Scientist: The target is a gamma-butyrobetaine hydroxylase-like N-terminal domain-containing protein from Gammaproteobacteria, and the binder is a nanobody.

Target sequence: MNLPGNCPAPLAIRNRRNTRSLVIQWTETDAHEISWIELRGSCPCAGCRANRLRGNISLVAEDIAITAIHHMGYGVQLVFSDGHDRGIFPWVYLAKKRC

Starting nanobody: EVQLVESGGGLVQAGGSLRLFCAASGFTVSDYAIAWLRQAPGKRREWVADINSDGRTYYADSVKDRFTISRDNAKNTVSLQMNSLKPEDTAIYFCARVDSYFDDDEGEWVIKYGYWGQGTQVTVSS

In silico complex, binder last:
């Protein structure tokens, strides 16, 4: 029986400097690449979410970088070079950016 | 040599309980996040639970309030207590160590399940 609606945890995540992106390896053959700019622009923290709900345009610096990643079990905390460290990205959230 | 060995699987009736064990050698379990994952026939491997090095625990929604992950540092083991088992819990259960490192050749930080056990079968009959 399939378990519809569940998004599995990835096997690995890779923070690539050369492409300025995060690669999420969902399975041995299934990977998804999301740019650092897109991740920063879609940060799900309360402050960033509130700003988007108010209709403000989110401008992200072209040179934004992920400077640290912390594993949280259900997702990852991404720390950005602009000092933003409140973004916890659940696997469900990251999987929806593909779905 | 880093090794993880699962045990405690078996056949159980729905509503029953099982306790799985993950015995680690070649490293100290409290230095890493250790996860339980499972794979049912014909399905993708899914994350079930983990315990981080600081002792925080996390659970998939499908097992929350039924499963409990714990760590015994003296025995260098992680266990998964599974209560109120359902037929949909039928799967091979794996434990895995979460590794984090910088890959100089690729210029990337990697977080992955770097070592896996062989798995233990859990079968829940209705």
């Amino acid at each position: 029986m399939n378990l519809p609606g569940n998004c599995p945890a990835p096997l690995a995540i890779r923070n690539r400097r050369n492409t300025r992106s995060l690669v999420i390896q969902w399975t041995e053959t299934d990977a998804h690449e999301i740019s650092w700019i897109e991740l920063r622009g879609s940060c799900p923290c309360a402050g960033c979410r509130a700003n988007r709900l108010r209709g403000n345009i989110s401008l992200v610096a072209e040179d934004i970088a992920i400077t640290a990643i912390h594993h949280m079990g259900y997702g990852v905390q991404l720390v950005f070079s602009d000092g933003h460290d409140r973004g916890i990205f659940p696997w469900v959230y990251l999987a929806k950016k593909r779905c | 040599e880093v090794q993880l060995v699962e045990s405690g699987g078996g056949l159980v009736q729905a509503g029953g309980s099982l306790r799985l064990f993950c015995a680690a050698s070649g490293f100290t379990v409290s230095d890493y996040a250790i996860a339980w994952l499972r794979q049912a026939p014909g399905k993708r491997r899914e994350w079930v639970a983990d315990i981080n090095s600081d002792g925080r625990t996390y659970y998939a929604d499908s097992v929350k309030d039924r499963f409990t992950i714990s760590r015994d540092n003296a025995k260098n083991t992680v266990s998964l207590q599974m209560n109120s088992l359902k037929p949909e819990d039928t799967a091979i259960y794996f434990c895995a160590r979460v590794d984090s490192y910088f890959d100089d050749d690729e210029g990337e930080w990697v977080i992955k399940y770097g070592y896996w056990g062989q798995g233990t079968q859990v079968t829940v009959s209705s």

Where do they meet?

Colleague: Along the target strand from L11 to R16, and over a neighbouring stretch from I69 to Y74. The binder's CDR3 loop pairs with that strand through backbone hydrogen bonds, while its framework W47 and CDR2 Y58 rest on the target loop around G73. Numbering is sequential along each chain, with no antibody scheme. Every structure and outcome here is predicted rather than measured.

Scientist: What does W109Q in the binder's CDR3 do?

Colleague: It is predicted to be helpful. Tryptophan offers only a backbone hydrogen bond with target N15. Glutamine keeps that, lies against target I69 and hydrogen bonds to its backbone, while binder I111 gains contact with target H70. A slimmer, polar side chain seems to suit this exposed backbone. The variant becomes the best design so far.

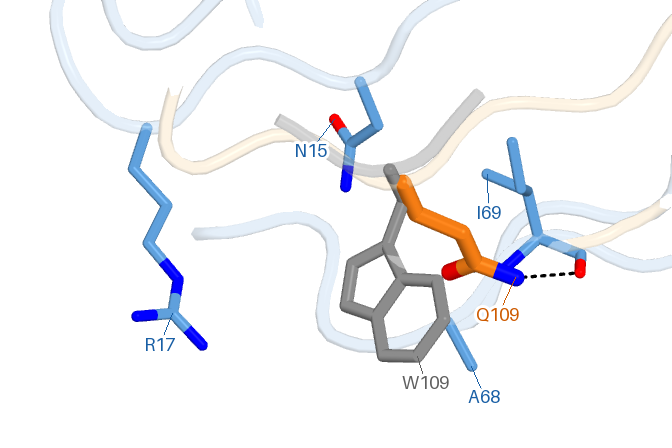
W109Q, with the old side chain in gray, the new one in orange, and target N15, R17, A68 and I69 in blue. In every panel, a dashed line is a polar contact in that particular model; some don't hold up in repeat predictions, and the text doesn't count them.

Scientist: Suppose we add N52L and K112R.

Colleague: Computed binding goes up, though the contacts don't show why. In CDR2, leucine only grazes target H71, as asparagine does. In CDR3, arginine rests against target A12 like lysine, and even brings its positive charge near target R14. Neither substitution can be credited alone, and both are carried forward.

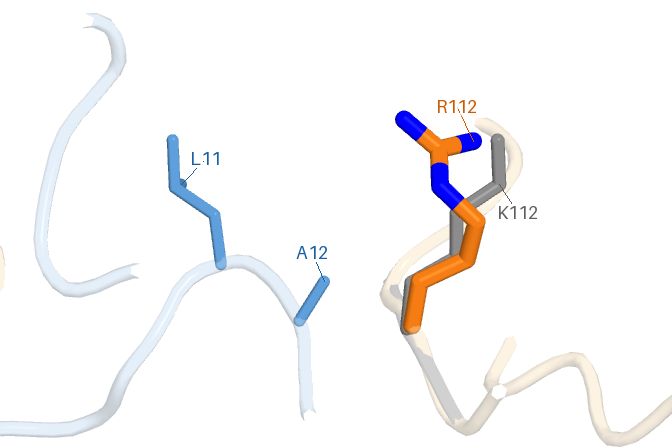
K112R beside target L11 and A12.

Scientist: How about L52H with V110D?

Colleague: Predicted binding is far weaker, and the variant has no reliable placement on the target, so there are no new contacts to read. Beforehand, binder L52 hardly reaches target H71, while V110 leans on target R14. Aspartate might look like a natural partner for arginine, but it favors strand geometry much less than valine does. That could unsettle the pairing, although the histidine may also contribute.

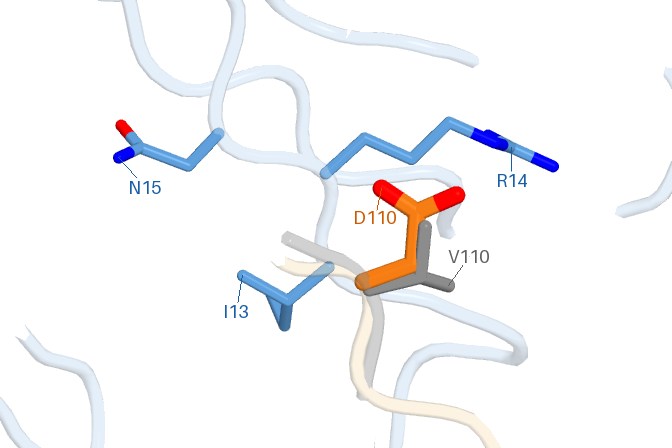
V110D with target I13, R14 and N15.

Scientist: And V98I together with Q109W?

Colleague: That scores far below the best design so far. Isoleucine at binder position 98 touches target H71 just as valine does. Restoring tryptophan gives up the hydrogen bond and packing with target I69, and binder I111 loses target H70. This reverses the earlier gain and probably explains part of the drop, but the larger isoleucine may carry its own cost.

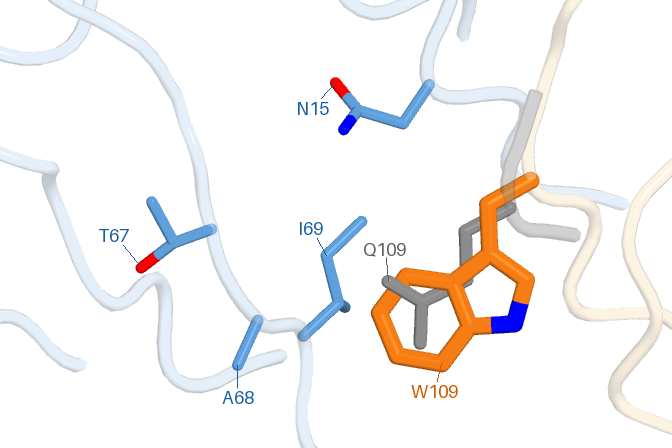
Q109W near target N15, T67, A68 and I69.

Scientist: What happens with Q109L and R112E?

Colleague: The pair is expected to hurt badly. Leucine still contacts target I69, but its side chain cannot hydrogen bond to that backbone. Glutamate stays against target A12 and removes the like-charge pairing with R14, yet forms no salt bridge. Binder I111 trades target H70 for I13, and binder D50 loses a hydrogen bond to target H71. The missing polar bonds are a plausible cause, with the blame hard to divide.

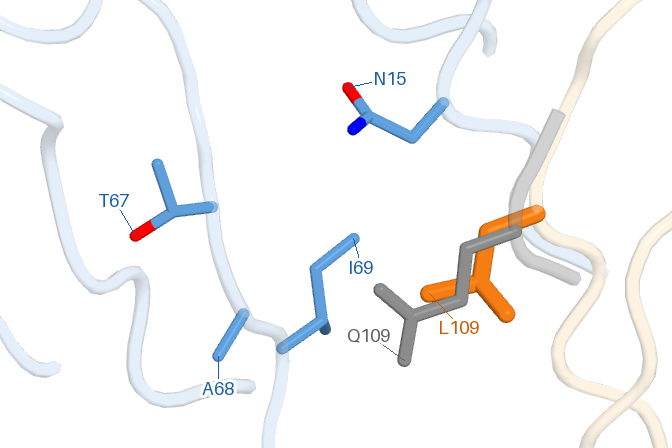
Q109L alongside target N15, A68 and I69.

Scientist: What about D104Y by itself?

Colleague: It is predicted to be harmless, with no real gain. Neither aspartate nor tyrosine makes a lasting target contact from this CDR3 position, which probably explains why such different chemistry matters so little. The binder keeps D104.

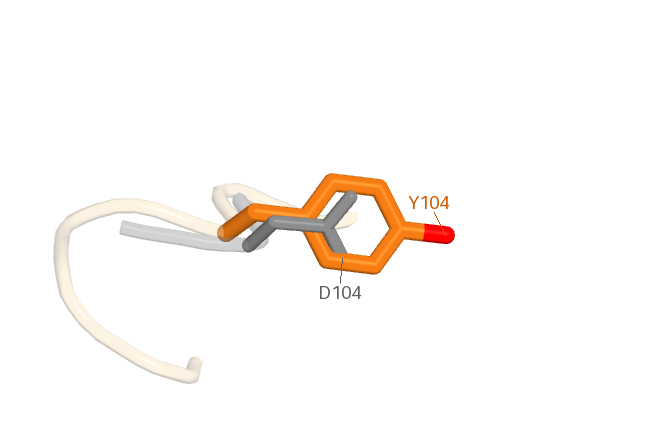
D104Y, with no target residue near enough to be drawn.

Scientist: Take F102Y combined with Q109W.

Colleague: Computed binding goes down. Phenylalanine in CDR3 lies against target R17, whereas tyrosine only brushes it. Tryptophan again lacks glutamine's contacts with target I69, and binder I111 again parts from target H70. Both positions give something up, so either may contribute.

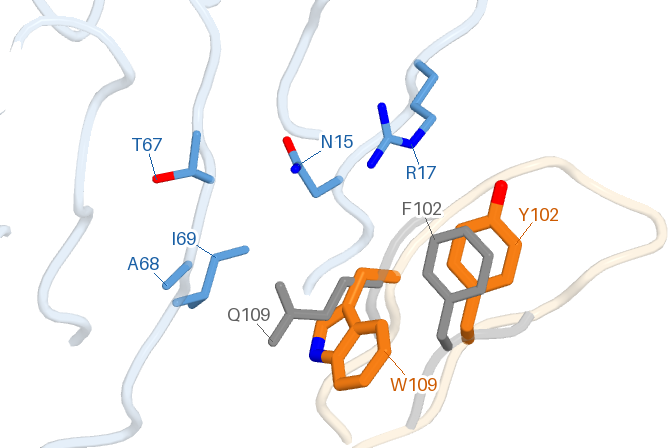
Q109W and F102Y with target N15, R17 and I69.

Scientist: How does L52Y with Q109D fare?

Colleague: Predicted binding is about the same. Where leucine hardly reaches the target, tyrosine settles against H71, hydrogen bonds to it, and bonds to the backbone of H71 and M72. Aspartate keeps touching target I69 and adds a side-chain hydrogen bond to N15 and a salt bridge with R17. However, glutamine's bond to the I69 backbone disappears, as does the one from binder D50 to target H71. Gains and losses may cancel, and neither substitution is kept.

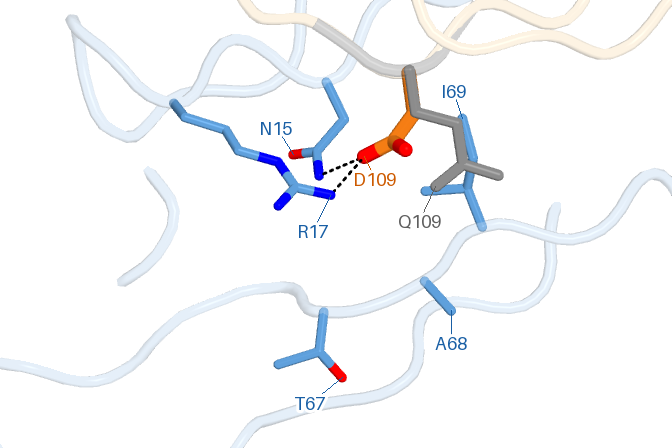
Q109D among target N15, R17, A68 and I69.

Scientist: What about two leucines in CDR2, D50L and R56L?

Colleague: They are predicted to be very harmful. Binder D50 touches target G73 and hydrogen bonds to H71; leucine contacts M72 and G73 but cannot make that bond. Position 56 loses its faint touch on target M72. Farther off, binder Q109 lets go of target I69 and binder Y58 leaves target Y74. New contacts from binder R44 to target P8 and binder Y113 to target H71 evidently don't compensate. The interface appears to shift well beyond the substituted residues.

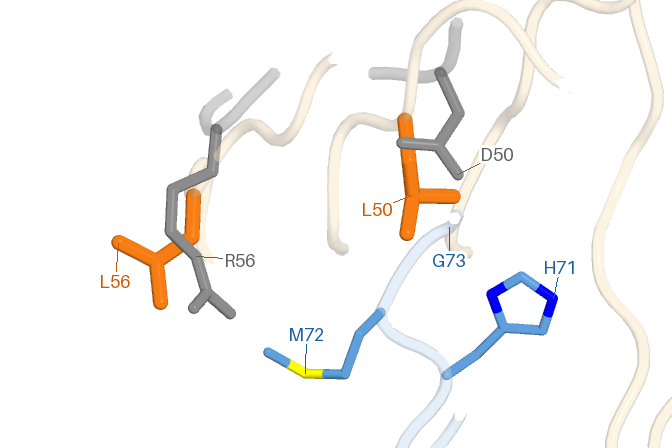
D50L and R56L near target H71, M72 and G73.

Scientist: And if Q109W comes with R112T?

Colleague: Computed binding goes down sharply. Threonine keeps arginine's contact with target A12 and adds a hydrogen bond to the L11 backbone, but binder Y113 loses its own backbone bond to that residue. Tryptophan forfeits target I69 as before, and the links from binder I111 to target H70 and binder D50 to target H71 vanish. The CDR3 strand may be loosened at two places at once.

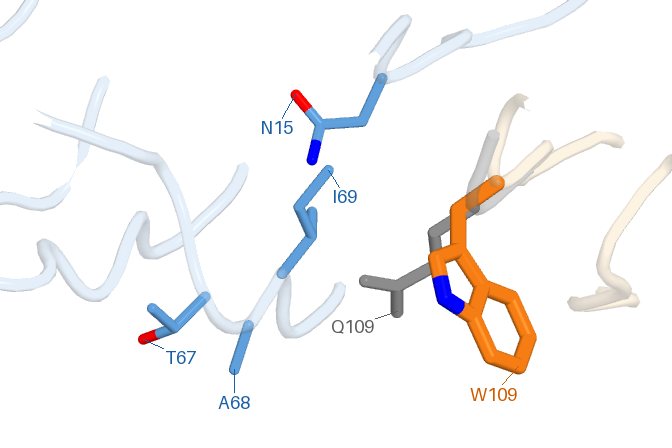
Q109W shown with target N15, T67, A68 and I69.

Scientist: What do E106T and Y113W do in CDR3?

Colleague: Predicted binding is stronger. Tyrosine contacts only target L11. Tryptophan preserves the backbone bond there and spreads its larger ring across target P10, L11, A12, I13, H71 and W91. Threonine makes a backbone hydrogen bond with target R17, where glutamate merely skims N18. Binder W47 also reaches target W91 and binder D103 forms a salt bridge with target R14, though binder F102 leaves R17 and binder D50 loses its bond to H71. Filling that largely nonpolar patch is an appealing explanation, but the substitutions aren't separated. Both enter the best design so far.

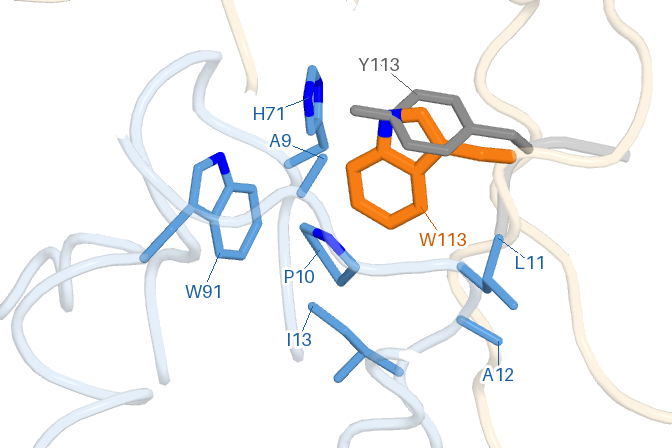
Y113W with target P10, L11, A12, I13, H71 and W91.

Scientist: From there, how about L52Q and R112F?

Colleague: This variant scores below the best design so far. Glutamine, like leucine, only skirts the target around H71 and G73. Phenylalanine removes the positive charge near target R14 but makes looser contact with A12. Despite a few gains elsewhere, binder I111 loses target H70 and H71, and binder W47 loses target W91. Relieving the apparent repulsion does not seem to offset the lost packing.

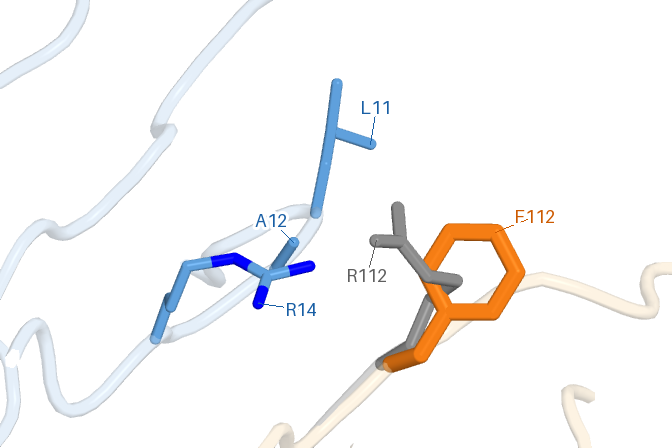
R112F next to target L11, A12 and R14.

Scientist: What is the effect of Y58I alone?

Colleague: It is expected to hurt. Isoleucine touches the same target residues as tyrosine, M72 and Y74, and binder D50 regains its bond to target H71. In the binder's framework, however, W47 loses target C7 and W91, and W116 loses target L11. The broad aromatic ring may help seat the nanobody so that those contacts can form.

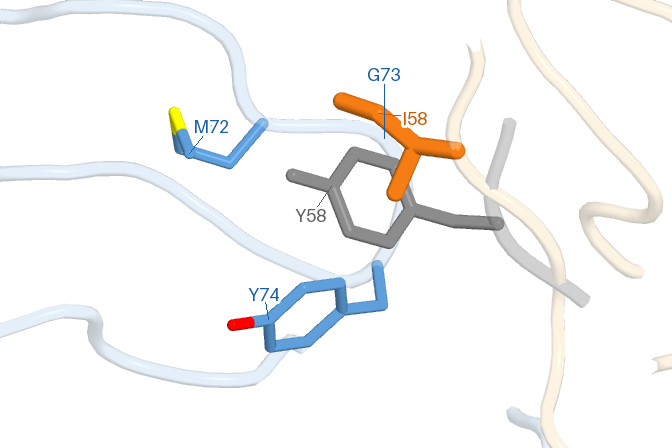
Y58I beside target M72, G73 and Y74.

Scientist: And D50Q?

Colleague: Predicted binding is much weaker. Glutamine keeps the contact with target G73 and even adds a hydrogen bond to H71. Yet binder I111 loses target H70, binder W113 loses target H71, and binder W116 loses target L11. Since the leucine variant also fares poorly, aspartate's short reach or negative charge may matter more here than that hydrogen bond.

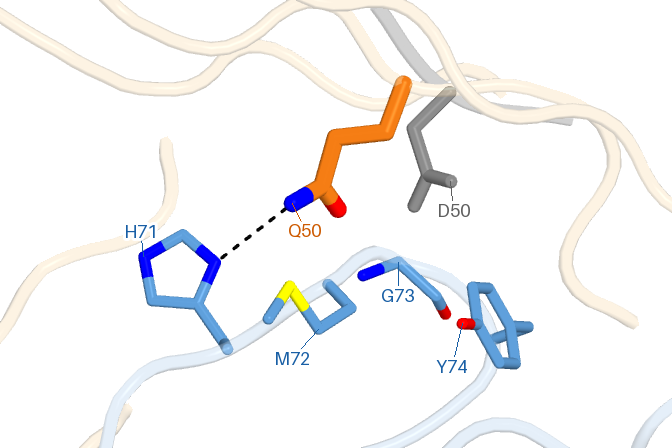
D50Q with target H71, M72, G73 and Y74.

Scientist: What about D103F plus R112Y?

Colleague: Together they are predicted to be severely harmful, leaving no dependable model of the complex. Phenylalanine cannot reproduce the salt bridge from binder D103 to target R14, and tyrosine puts a rigid ring where a flexible arginine lies against target A12. Either could matter, but without new contacts to inspect that remains an inference.

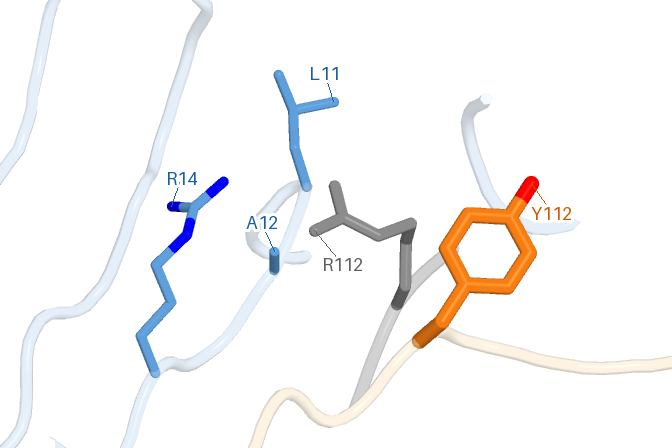
R112Y near target L11, A12 and R14.

Scientist: How does V110Y with W113G turn out?

Colleague: Computed binding goes down steeply, and no convincing bound arrangement emerges. Glycine removes the whole ring that spans target P10 to I13, H71 and W91, and makes the backbone more flexible. Tyrosine adds bulk where valine meets target R14. Losing the tryptophan is a likely cause, though both variants that replace binder V110 fail to settle on the target.

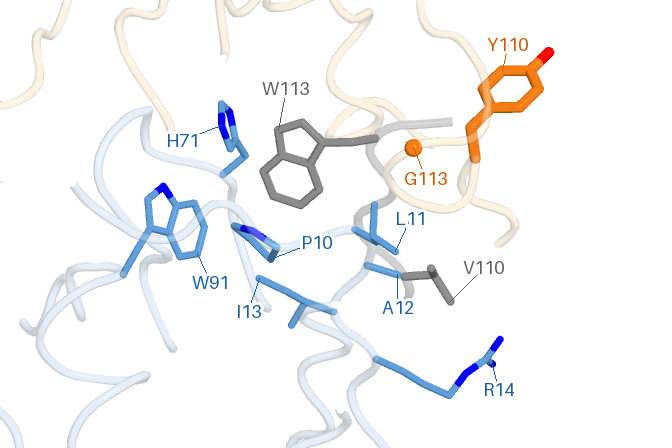
W113G and V110Y, laid onto the earlier design's pose, with target P10 to R14, H71 and W91.

Scientist: Which design is best overall?

Colleague: The one carrying N52L, E106T, W109Q, K112R and Y113W. Its predicted binding is far stronger than the starting nanobody's, and its interface is modelled with confidence.

Final sequence: EVQLVESGGGLVQAGGSLRLFCAASGFTVSDYAIAWLRQAPGKRREWVADILSDGRTYYADSVKDRFTISRDNAKNTVSLQMNSLKPEDTAIYFCARVDSYFDDDTGEQVIRWGYWGQGTQVTVSS

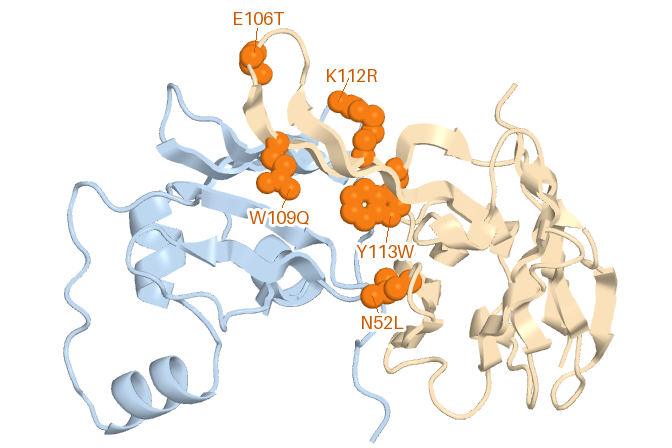
The whole final complex, with the target in pale blue, the binder in pale orange, and side chains that differ from the start as orange spheres.

Scientist: So what does this target want from a binder?

Colleague: The predictions favor a CDR3 strand whose positions 109, 111 and 113 pair with the backbone of target N15, I13 and L11. Position 109 suits a modest polar side chain, with glutamine best supported. Isoleucine at 111 covers target I69 to H71, and tryptophan at 113 appears to fill the patch beside target W91. Binder V110 rests against target R14, while the acidic D103 and E108 form salt bridges with it. Around the target's G73 loop, the models favor a short aspartate at binder position 50 and an aromatic tyrosine at 58, alongside framework W47. Binder position 104 tolerates tyrosine.

They disfavor tryptophan at 109, glutamine at 50 and isoleucine at 58. On weaker evidence from paired substitutions, they also argue against leucine at 50, glycine at 113, and replacing D103, V110 or R112. An added hydrogen bond or a relieved charge clash is not expected to help if the surrounding contacts come apart.